The site on this DUF4847 domain-containing protein from Bacteroides poses a problem of mixed charge. Its helices, strands and loops place aspartates and glutamates close to arginines and lysines, so a binder side chain that pairs with one may be repelled by the next. The starting design is a 67-residue minibinder with two helices. All structures here are modelled, and every effect on binding is a computed judgement of the modelled interface, not a measurement.

Target sequence: MTGKMNIKTIGSLLLTFVMLFTFSACNDEDDVLEIFNGKTWKLTRLTTEGSKRQFYEGLWGSEKEEETSRDRLKQDGNFVLDFNLANVNGETTGTAEAHGFQASINNARVVVDGNKRTISITGKVSGSEKDQLGRAFINGLPNVFKYEGDSNSLTLYFKDGNTTKVMGFAAQ

Starting binder: QSPFERRREEEEEEFQRQQRRNAIRRLIRIIRRFIRALRRSGSPVARAIVAFLEQLLRELEELLEQL

A model of the two together, with the target as the first chain:
Amino acid sequence: MTGKMNIKTIGSLLLTFVMLFTFSACNDEDDVLEIFNGKTWKLTRLTTEGSKRQFYEGLWGSEKEEETSRDRLKQDGNFVLDFNLANVNGETTGTAEAHGFQASINNARVVVDGNKRTISITGKVSGSEKDQLGRAFINGLPNVFKYEGDSNSLTLYFKDGNTTKVMGFAAQ
Amino acid sequence: QSPFERRREEEEEEFQRQQRRNAIRRLIRIIRRFIRALRRSGSPVARAIVAFLEQLLRELEELLEQL
């Protein structure tokens, strides 16, 4: 599929990037509640930072395990994350609910800094996961430290040993 | 190729399409915010930049419809 891209459009994008660098130092906090609240986030990817793969190499030990996880991911209510945040005295905090396949994190405490685009999620895992994607999802959430997103797409960055990984979500 | 491998390829292609759409939507939102800020200025330079950015938005929205 091809779009209509010409040299004027390419030059326009470059100028826009320059202008946005000078302007984007302003006003990220206006978007925080619009990003996080009012929707259920469905997992779409879980991979290494910078990778274009949907799922990192070695997540599953077999194709059968991968097929099972992908089928479970498609089921409504699996691999979802919901936030309920508020801005109180200049701080954005609140709670989150996360459901993998068999485990969950309920009523987790969330703190967001919209200027630095940082996030922390603190909560206890309820239940246990034998599904490898479920395990990666539920165990990764308490290690998130940074986010990017908009009203339709959320990326959470988390530490996994010496590696930074990402979870990507789509709004439902 | 097995039925599972074909399904995985289809799912990964759909994922890549959604990633491209998301990137374009993000750029559109950034440009719209910039236009709103420039309109508050009202200067002749800001109005010229807004006209240029509105043309860019139309092209990006057309591209989004093609994906």
């Amino acid at each position: 599929m091809t779009g209509k891209m010409n040299i004027k459009t390419i030059g326009s994008l470059l100028l826009t990037f320059v202008m946005l660098f000078t302007f984007s130092a302003c006003n990220d906090e206006d978007d925080v509640l619009e990003i996080f609240n009012g929707k259920t986030w469905k997992l779409t990817r879980l991979t290494t930072e910078g990778s274009k793969r949907q799922f990192y190499e070695g997540l599953w030990g077999s194709e059968k395990e991968e097929e099972t996880s992908r089928d479970r991911l498609k089921q409504d209510g699996n691999f979802v994350l919901d936030f309920n945040l508020a801005n109180v005295n200049g701080e954005t905090t609140g709670t989150a609910e996360a459901h993998g396949f068999q485990a969950s994190i309920n009523n987790a405490r969330v703190v967001v800094d919209g200027n630095k685009r940082t996030i922390s999620i603190t909560g206890k895992v309820s239940g246990s996961e034998k599904d490898q994607l479920g395990r990666a999802f539920i165990n990764g959430l308490p290690n998130v430290f940074k986010y990017e997103g908009d009203s339709n797409s959320l990326t959470l960055y988390f530490k996994d040993g010496n590696t930074t990984k990402v979870m990507g979500f789509a709004a439902q | 190729q097995s039925p599972f491998e074909r399904r995985r390829e289809e799912e990964e292609e759909e994922f890549q399409r959604q990633q491209r759409r998301n990137a374009i939507r993000r750029l559109i939102r950034i440009i719209r915010r910039f236009i709103r800020a420039l309109r508050r200025s009202g200067s002749p330079v800001a109005r010229a930049i807004v006209a240029f950015l509105e043309q860019l938005l139309r092209e990006l929205e057309e591209l989004l419809e093609q994906l």

Each mutant is built on, and compared with, the best design so far, called the baseline. Substitutions are always in the binder.

## Mutant 1

Phe4Lys with Phe15Thr scores far below the starting design. Both original rings lie on the first helix: Phe4 rests against target Glu63, Glu66, Glu67 and Arg70, and Phe15 against target Thr44, Arg45 and Gln54. The mutant cannot be placed reliably. Lost nonpolar packing is a plausible cause, but either substitution could be responsible.

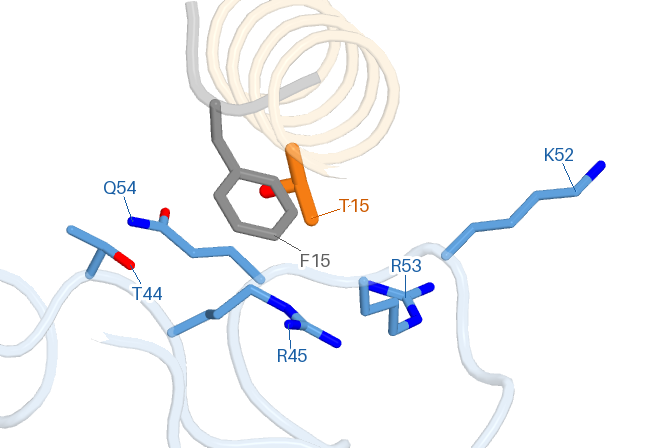
Phe15Thr beside target Thr44, Arg45 and Gln54, with the old side chain gray, the new one orange and target residues blue. Throughout, dashed lines are the polar contacts of just the one model drawn; the text goes by what most predictions agree on, which may be fewer bonds.

## Mutant 2

Arg26His with Leu56Asn is predicted to be tolerated, without displacing the baseline. Histidine relieves a like-charge approach to target Arg117 and hydrogen-bonds to target Asp150. On the second helix, Asn56 trades some of leucine's packing for hydrogen bonds to target Ser12 and Thr16, while binder Asn22 leaves target Ser153. These gains and losses may cancel.

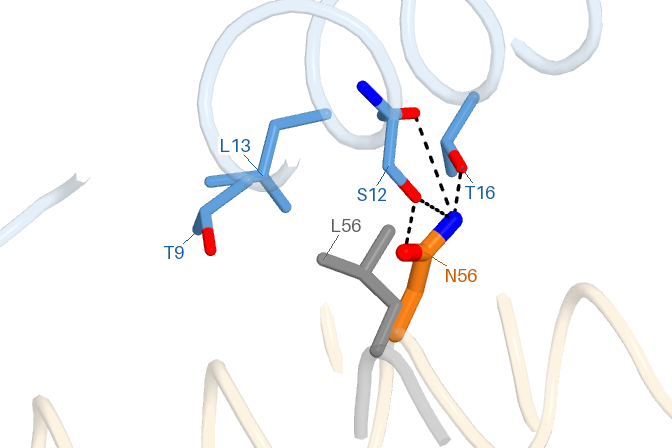
Leu56Asn near target Ser12, Leu13 and Thr16.

## Mutant 3

With Phe15Tyr, Gln16Asp and Phe34Leu, predicted affinity falls sharply. No dependable pose remains. In the baseline, Phe15 lies against target Arg45 and its neighbours, Gln16 hydrogen-bonds to the backbone of target Lys52, and Phe34 meets target Met19, Leu20 and Phe23. The added hydroxyl, the shorter acid or the smaller hydrophobe could each disturb its own contact.

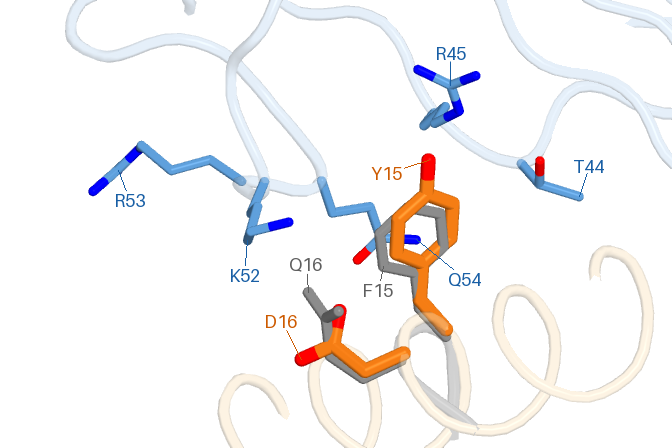
Phe15Tyr and Gln16Asp laid onto the baseline pose, near target Arg45, Lys52 and Gln54.

## Mutant 4

Leu53Phe and Leu63Met together leave predicted affinity about level, and the baseline stands. Binder Leu53 only grazes target Thr16, and neither replacement makes a lasting contact. Binder Leu56 loses its packing with target Leu13 and Thr16 at no evident cost, suggesting that this part of the second helix contributes little.

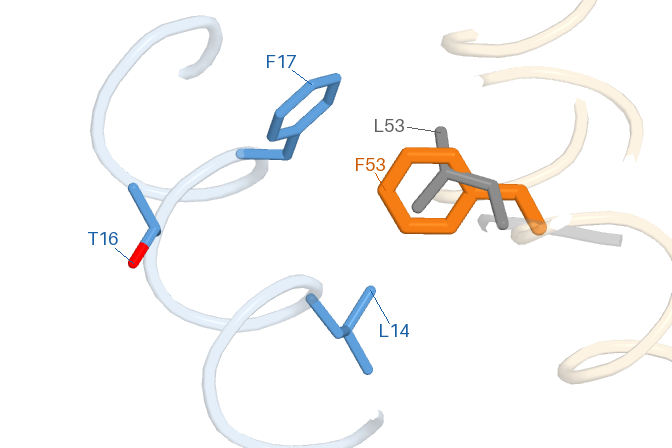
Leu53Phe near target Leu14, Thr16 and Phe17.

## Mutant 5

The pair Phe52Tyr and Glu62Asp is predicted to be harmless, but brings no gain and is not kept. Binder Phe52 rests against target Ser12, whereas tyrosine just brushes target Leu13. Neither acid at position 62 engages the target.

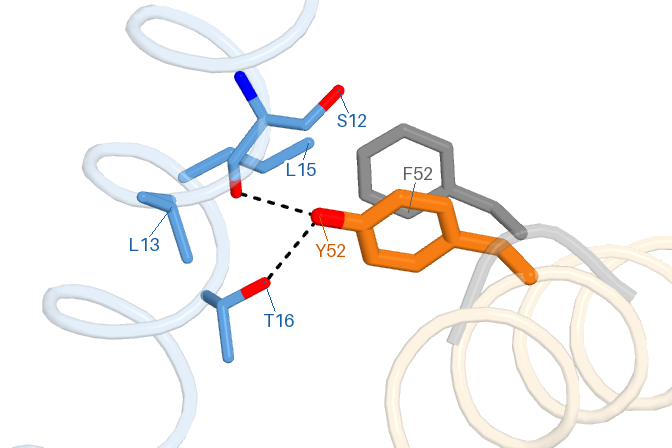
Phe52Tyr near target Ser12, Leu13 and Thr16.

## Mutant 6

Predicted affinity rises with Phe4Leu, Gln19Met and Ile49Met, and all three enter the baseline. Leu4 keeps the packing against target Glu63, Glu66 and Glu67 but releases target Arg70. Met19, like glutamine, only skims target Arg45, and Met49 has a looser contact with target Met19 than isoleucine does.

Nearby, binder Glu12 exchanges its salt bridge to target Arg70 for a hydrogen bond to the backbone of target Gln54. Binder Arg7 loses its bridge to target Glu67 and settles against target Arg70. The smaller leucine may allow this rearrangement, though no substitution can be credited alone.

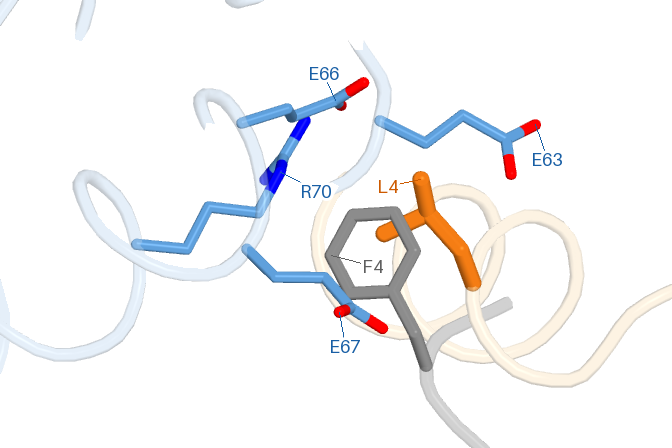
Phe4Leu beside target Glu63, Glu66, Glu67 and Arg70.

## Mutant 7

Leu4Tyr, Arg7Lys and Leu53Met score far below the new baseline. Tyr4 retains target Glu67 but loses target Glu63 and Glu66. Lys7 preserves the salt bridge to target Asp71 without arginine's packing against target Arg70, and Met53 stays marginal. Binder Glu12 returns from the target's Gln54 backbone to its Arg70. A poorer fit at the start of the first helix is a possible explanation.

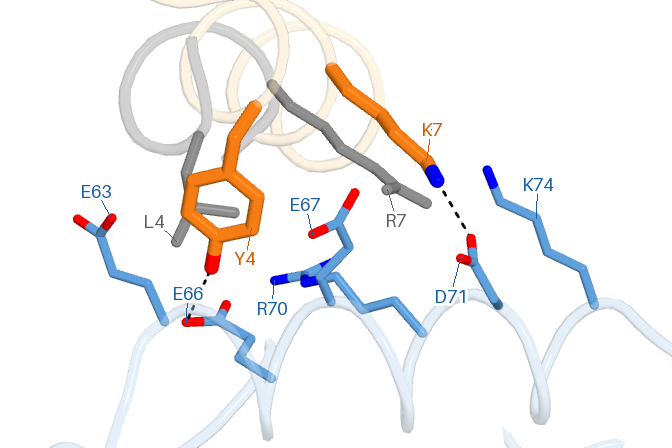
Arg7Lys and Leu4Tyr facing target Glu63, Glu66, Glu67, Arg70 and Asp71.

## Mutant 8

Arg26Phe lowers predicted affinity. The baseline arginine scarcely reaches target Asp150, whereas phenylalanine lies against it. Closer contact evidently does not suffice, perhaps because the ring covers a carboxylate without offering a charge or hydrogen bond in return.

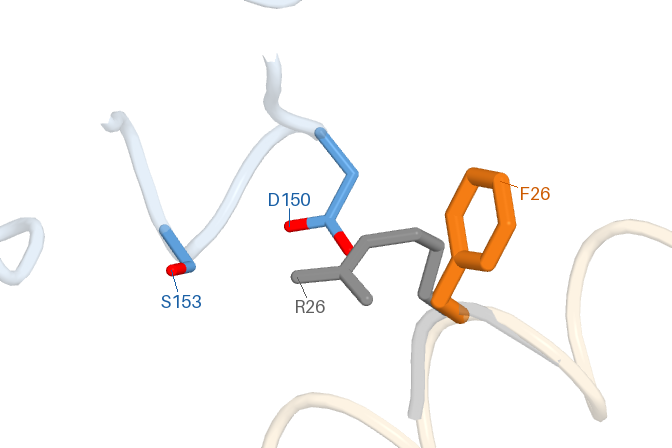
Arg26Phe near target Asp150 and Ser153.

## Mutant 9

Arg26Lys makes little difference to predicted affinity, so arginine stays. Lysine keeps both the positive charge and the faint contact with target Asp150. Together with the histidine and phenylalanine results, this suggests a preference for a polar or basic group here.

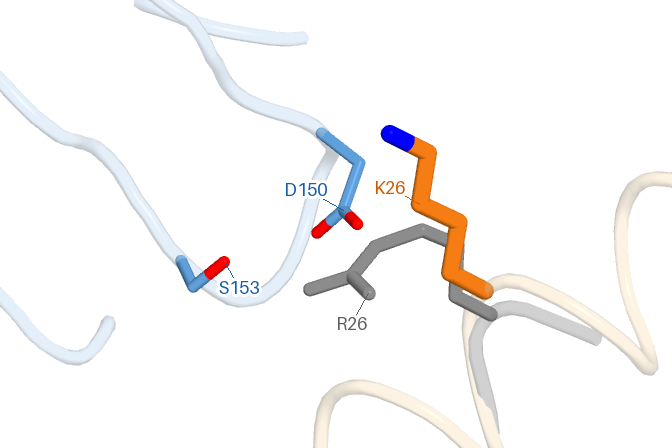
Arg26Lys near target Asp150 and Ser153.

## Mutant 10

Arg8Trp is predicted to be severely damaging. Binder Arg8 forms a salt bridge with target Glu66, although it also sits near the like charge of target Arg70. Tryptophan leaves the binder without a credible placement. Its large, rigid ring may not fit against this target helix.

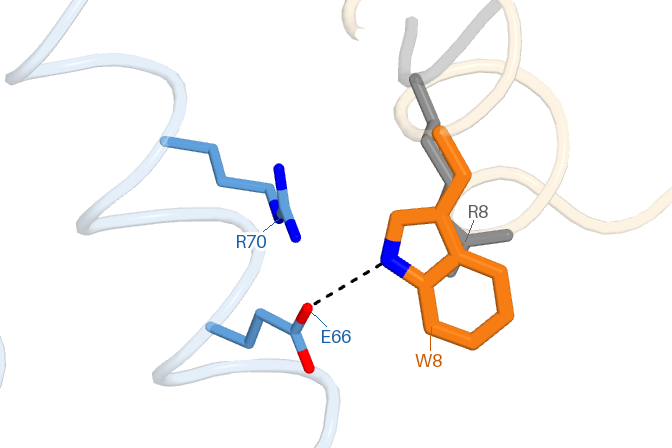
Arg8Trp near target Glu66 and Arg70.

## Mutant 11

Arg33Lys scores on a par with the baseline and is not adopted. Arginine pairs with target Asp28, while lysine pairs with target Asp31 and leans on target Phe23. With several acids in reach, one salt bridge can apparently replace another.

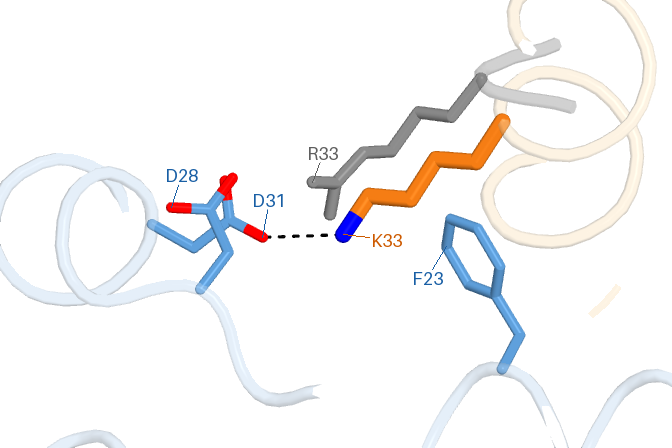
Arg33Lys among target Phe23, Asp28 and Asp31.

## Mutant 12

Predicted affinity is much lower with Glu12Phe and Phe34Trp. Trp34 adds target Leu20 to the existing contacts with target Met19 and Phe23. Phe12 lies against target Lys52 and Gln54, but cannot make glutamate's hydrogen bond to the Gln54 backbone. Binder Gln16 also loses its bond to the target's Lys52 backbone, and binder Phe15 leaves target Gln54. Disruption along this loop may outweigh the added packing.

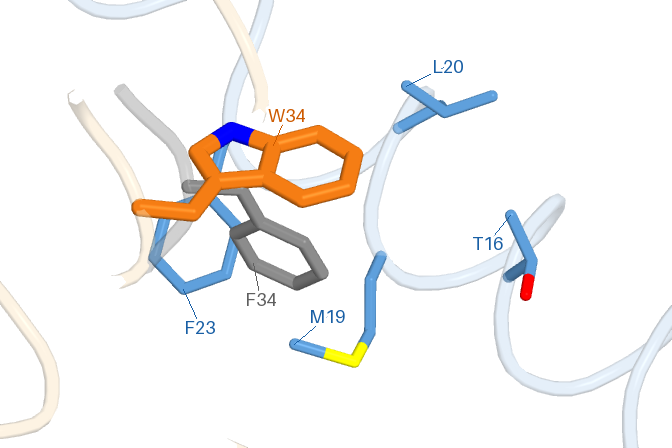
Phe34Trp beside target Met19, Leu20 and Phe23.

## Mutant 13

The combination of Arg7His, Arg8Glu and Arg26Leu is predicted to be very harmful. The binder takes a different pose, without the salt bridges from Arg7 to target Asp71 and from Arg8 to target Glu66. His7 only grazes target Gln54 and Arg70, while Glu8 and Leu26 make no lasting contact. Removing these positive charges, and adding an acid where target Glu66 lay, probably suits the acidic surface poorly.

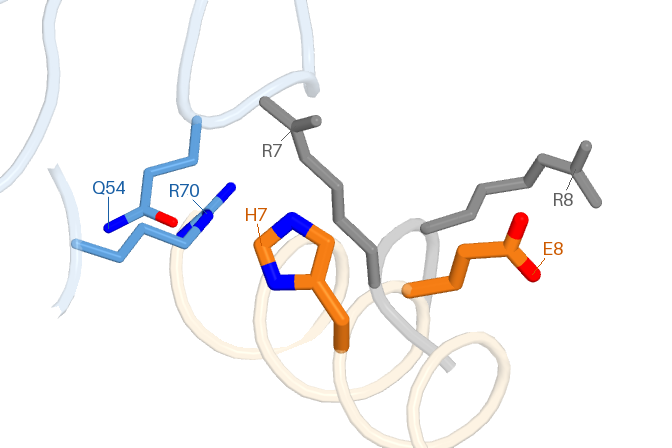
Arg7His and Arg8Glu near target Gln54 and Arg70, with the old binder laid onto the new pose.

## Mutant 14

Arg8Leu with Ala23Glu is predicted to be advantageous, and both are carried forward. Leu8 gives up the salt bridge to target Glu66, but escapes the like charge of target Arg70 and nestles against target Glu63 and Glu66. The pose shifts: binder Arg7 regains its bridge to target Glu67, and binder Glu11 adds packing with target Arg70.

A compact hydrophobe may suit the methylene groups of these glutamates where tryptophan is too bulky and an acid is repelled. Position 23 has no stable contact before or after, although an indirect contribution cannot be excluded.

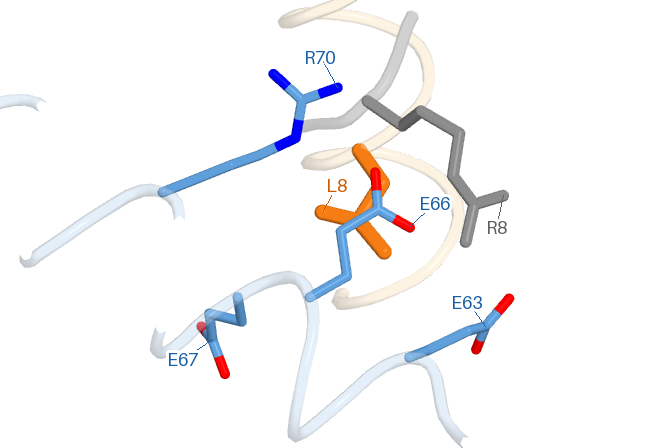
Arg8Leu beside target Glu63, Glu66, Glu67 and Arg70.

## Mutant 15

Glu11Ala, Arg33Lys and Phe34Leu score below this baseline. Alanine still touches target Arg70 but forfeits the salt bridges to it and to target Lys74, and binder Arg7 loses target Asp71. Lys33 makes no persistent contact, and Leu34 drops phenylalanine's packing with target Phe21. Since Arg33Lys was tolerated earlier, the broken charge network or the lost ring is the likelier cause.

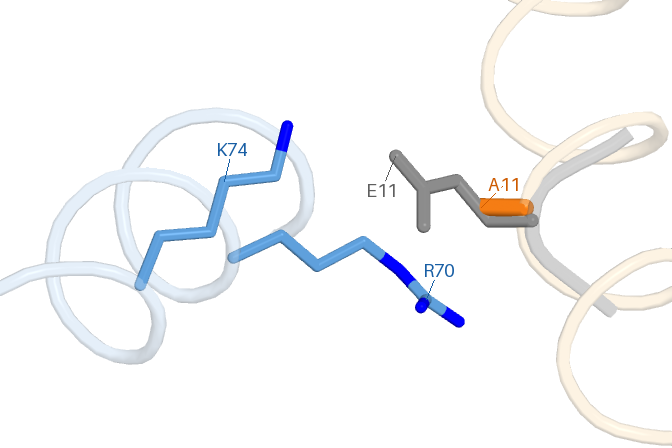
Glu11Ala facing target Arg70 and Lys74.

## Mutant 16

Predicted affinity drops steeply with Arg7Lys, Phe15Arg and Glu59Asp. The mutant has no trustworthy pose. In the baseline, Arg7 bridges target Glu67 and Asp71, Phe15 lies against target Arg45 and Gln54, and Glu59 touches target Ile10. An arginine at position 15 could be repelled by target Arg45, though the other substitutions may share the cost.

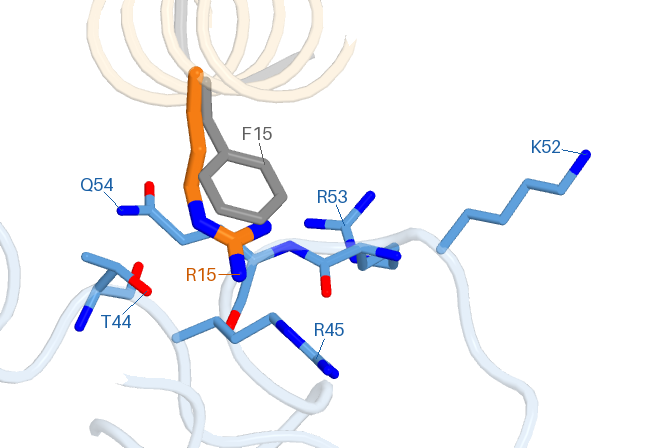
Phe15Arg laid onto the baseline pose, near target Thr44, Arg45 and Gln54.

## Mutant 17

Arg29Trp raises predicted affinity and joins the baseline. Arginine forms a salt bridge with target Asp150 and touches target Asn152. Tryptophan instead spans target Asp31, Ile35 and Asp150 and hydrogen-bonds to target Glu34. As the pose shifts, binder Arg26 closes on target Gly149 and Asp150, and binder Met19 on target Arg45. The indole probably suits this spot because it combines a broad nonpolar face with a hydrogen-bond donor.

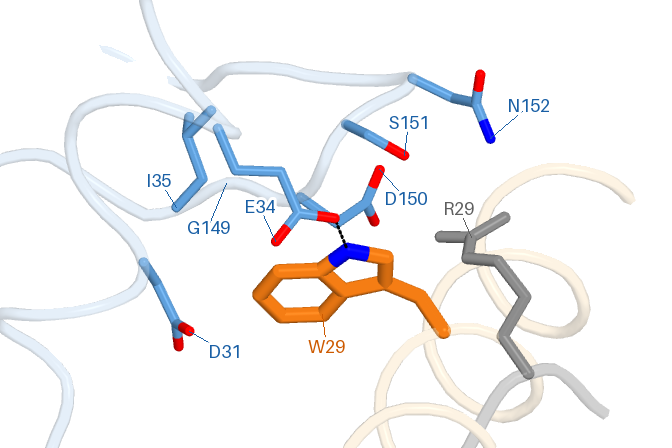
Arg29Trp among target Asp31, Glu34, Ile35 and Asp150.

## Mutant 18

Phe15Arg with Arg33Tyr scores far below the baseline. No reliable placement is found. The substitutions remove the ring beside target Arg45 and Gln54, and the charge that now pairs with target Asp31 and Glu34. Either loss could matter.

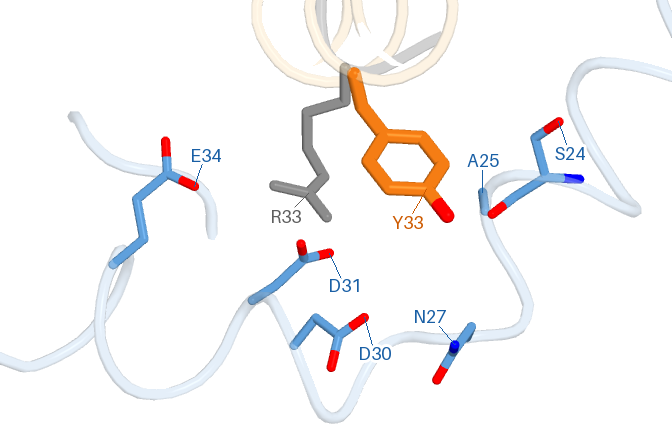
Arg33Tyr laid onto the baseline pose, near target Asp30, Asp31 and Glu34.

## The resulting design

Mutant 17 is the best overall, with a confidently modelled interface and a predicted affinity far above that of the start. It carries Phe4Leu, Arg8Leu, Gln19Met, Ala23Glu, Arg29Trp and Ile49Met.

Final binder: QSPLERRLEEEEEEFQRQMRRNEIRRLIWIIRRFIRALRRSGSPVARAMVAFLEQLLRELEELLEQL

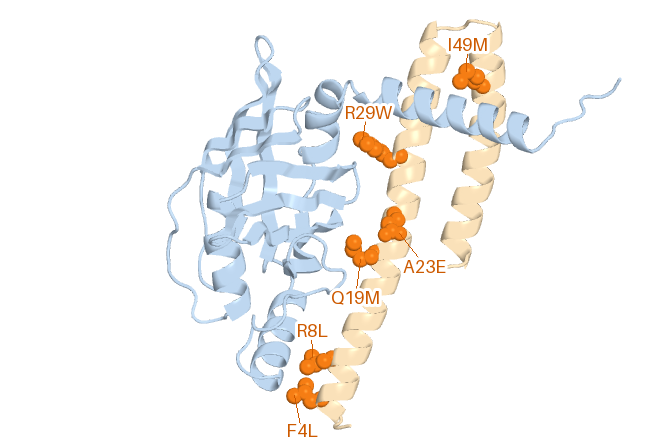
The final complex, with the target pale blue, the binder pale orange and side chains that differ from the start shown as orange spheres.

## What the target wants

The predictions favor an interface carried by the binder's first helix, with several second-helix substitutions tolerated. At its start, they favor leucines at positions 4 and 8 against the target's glutamates, Arg7 paired with target Glu67 and Asp71, and Glu11 paired with target Arg70 and Lys74. In the middle, Glu12 and Gln16 bond to the target's loop backbone, while Phe15 and Met19 rest against target Arg45. Every mutant replacing Phe15 loses a reliable pose, although none changes it alone.

Further along, the predictions favor tryptophan at position 29, a basic or polar residue at 26 near target Asp150, and a positive charge at 33 near target Asp31 and Glu34, with Phe34 retained against target Leu20. The clearest substitutions to avoid are tryptophan at position 8 and phenylalanine at 26. Evidence from combined substitutions also argues against replacing Arg7 or stripping the acids from positions 11 and 12.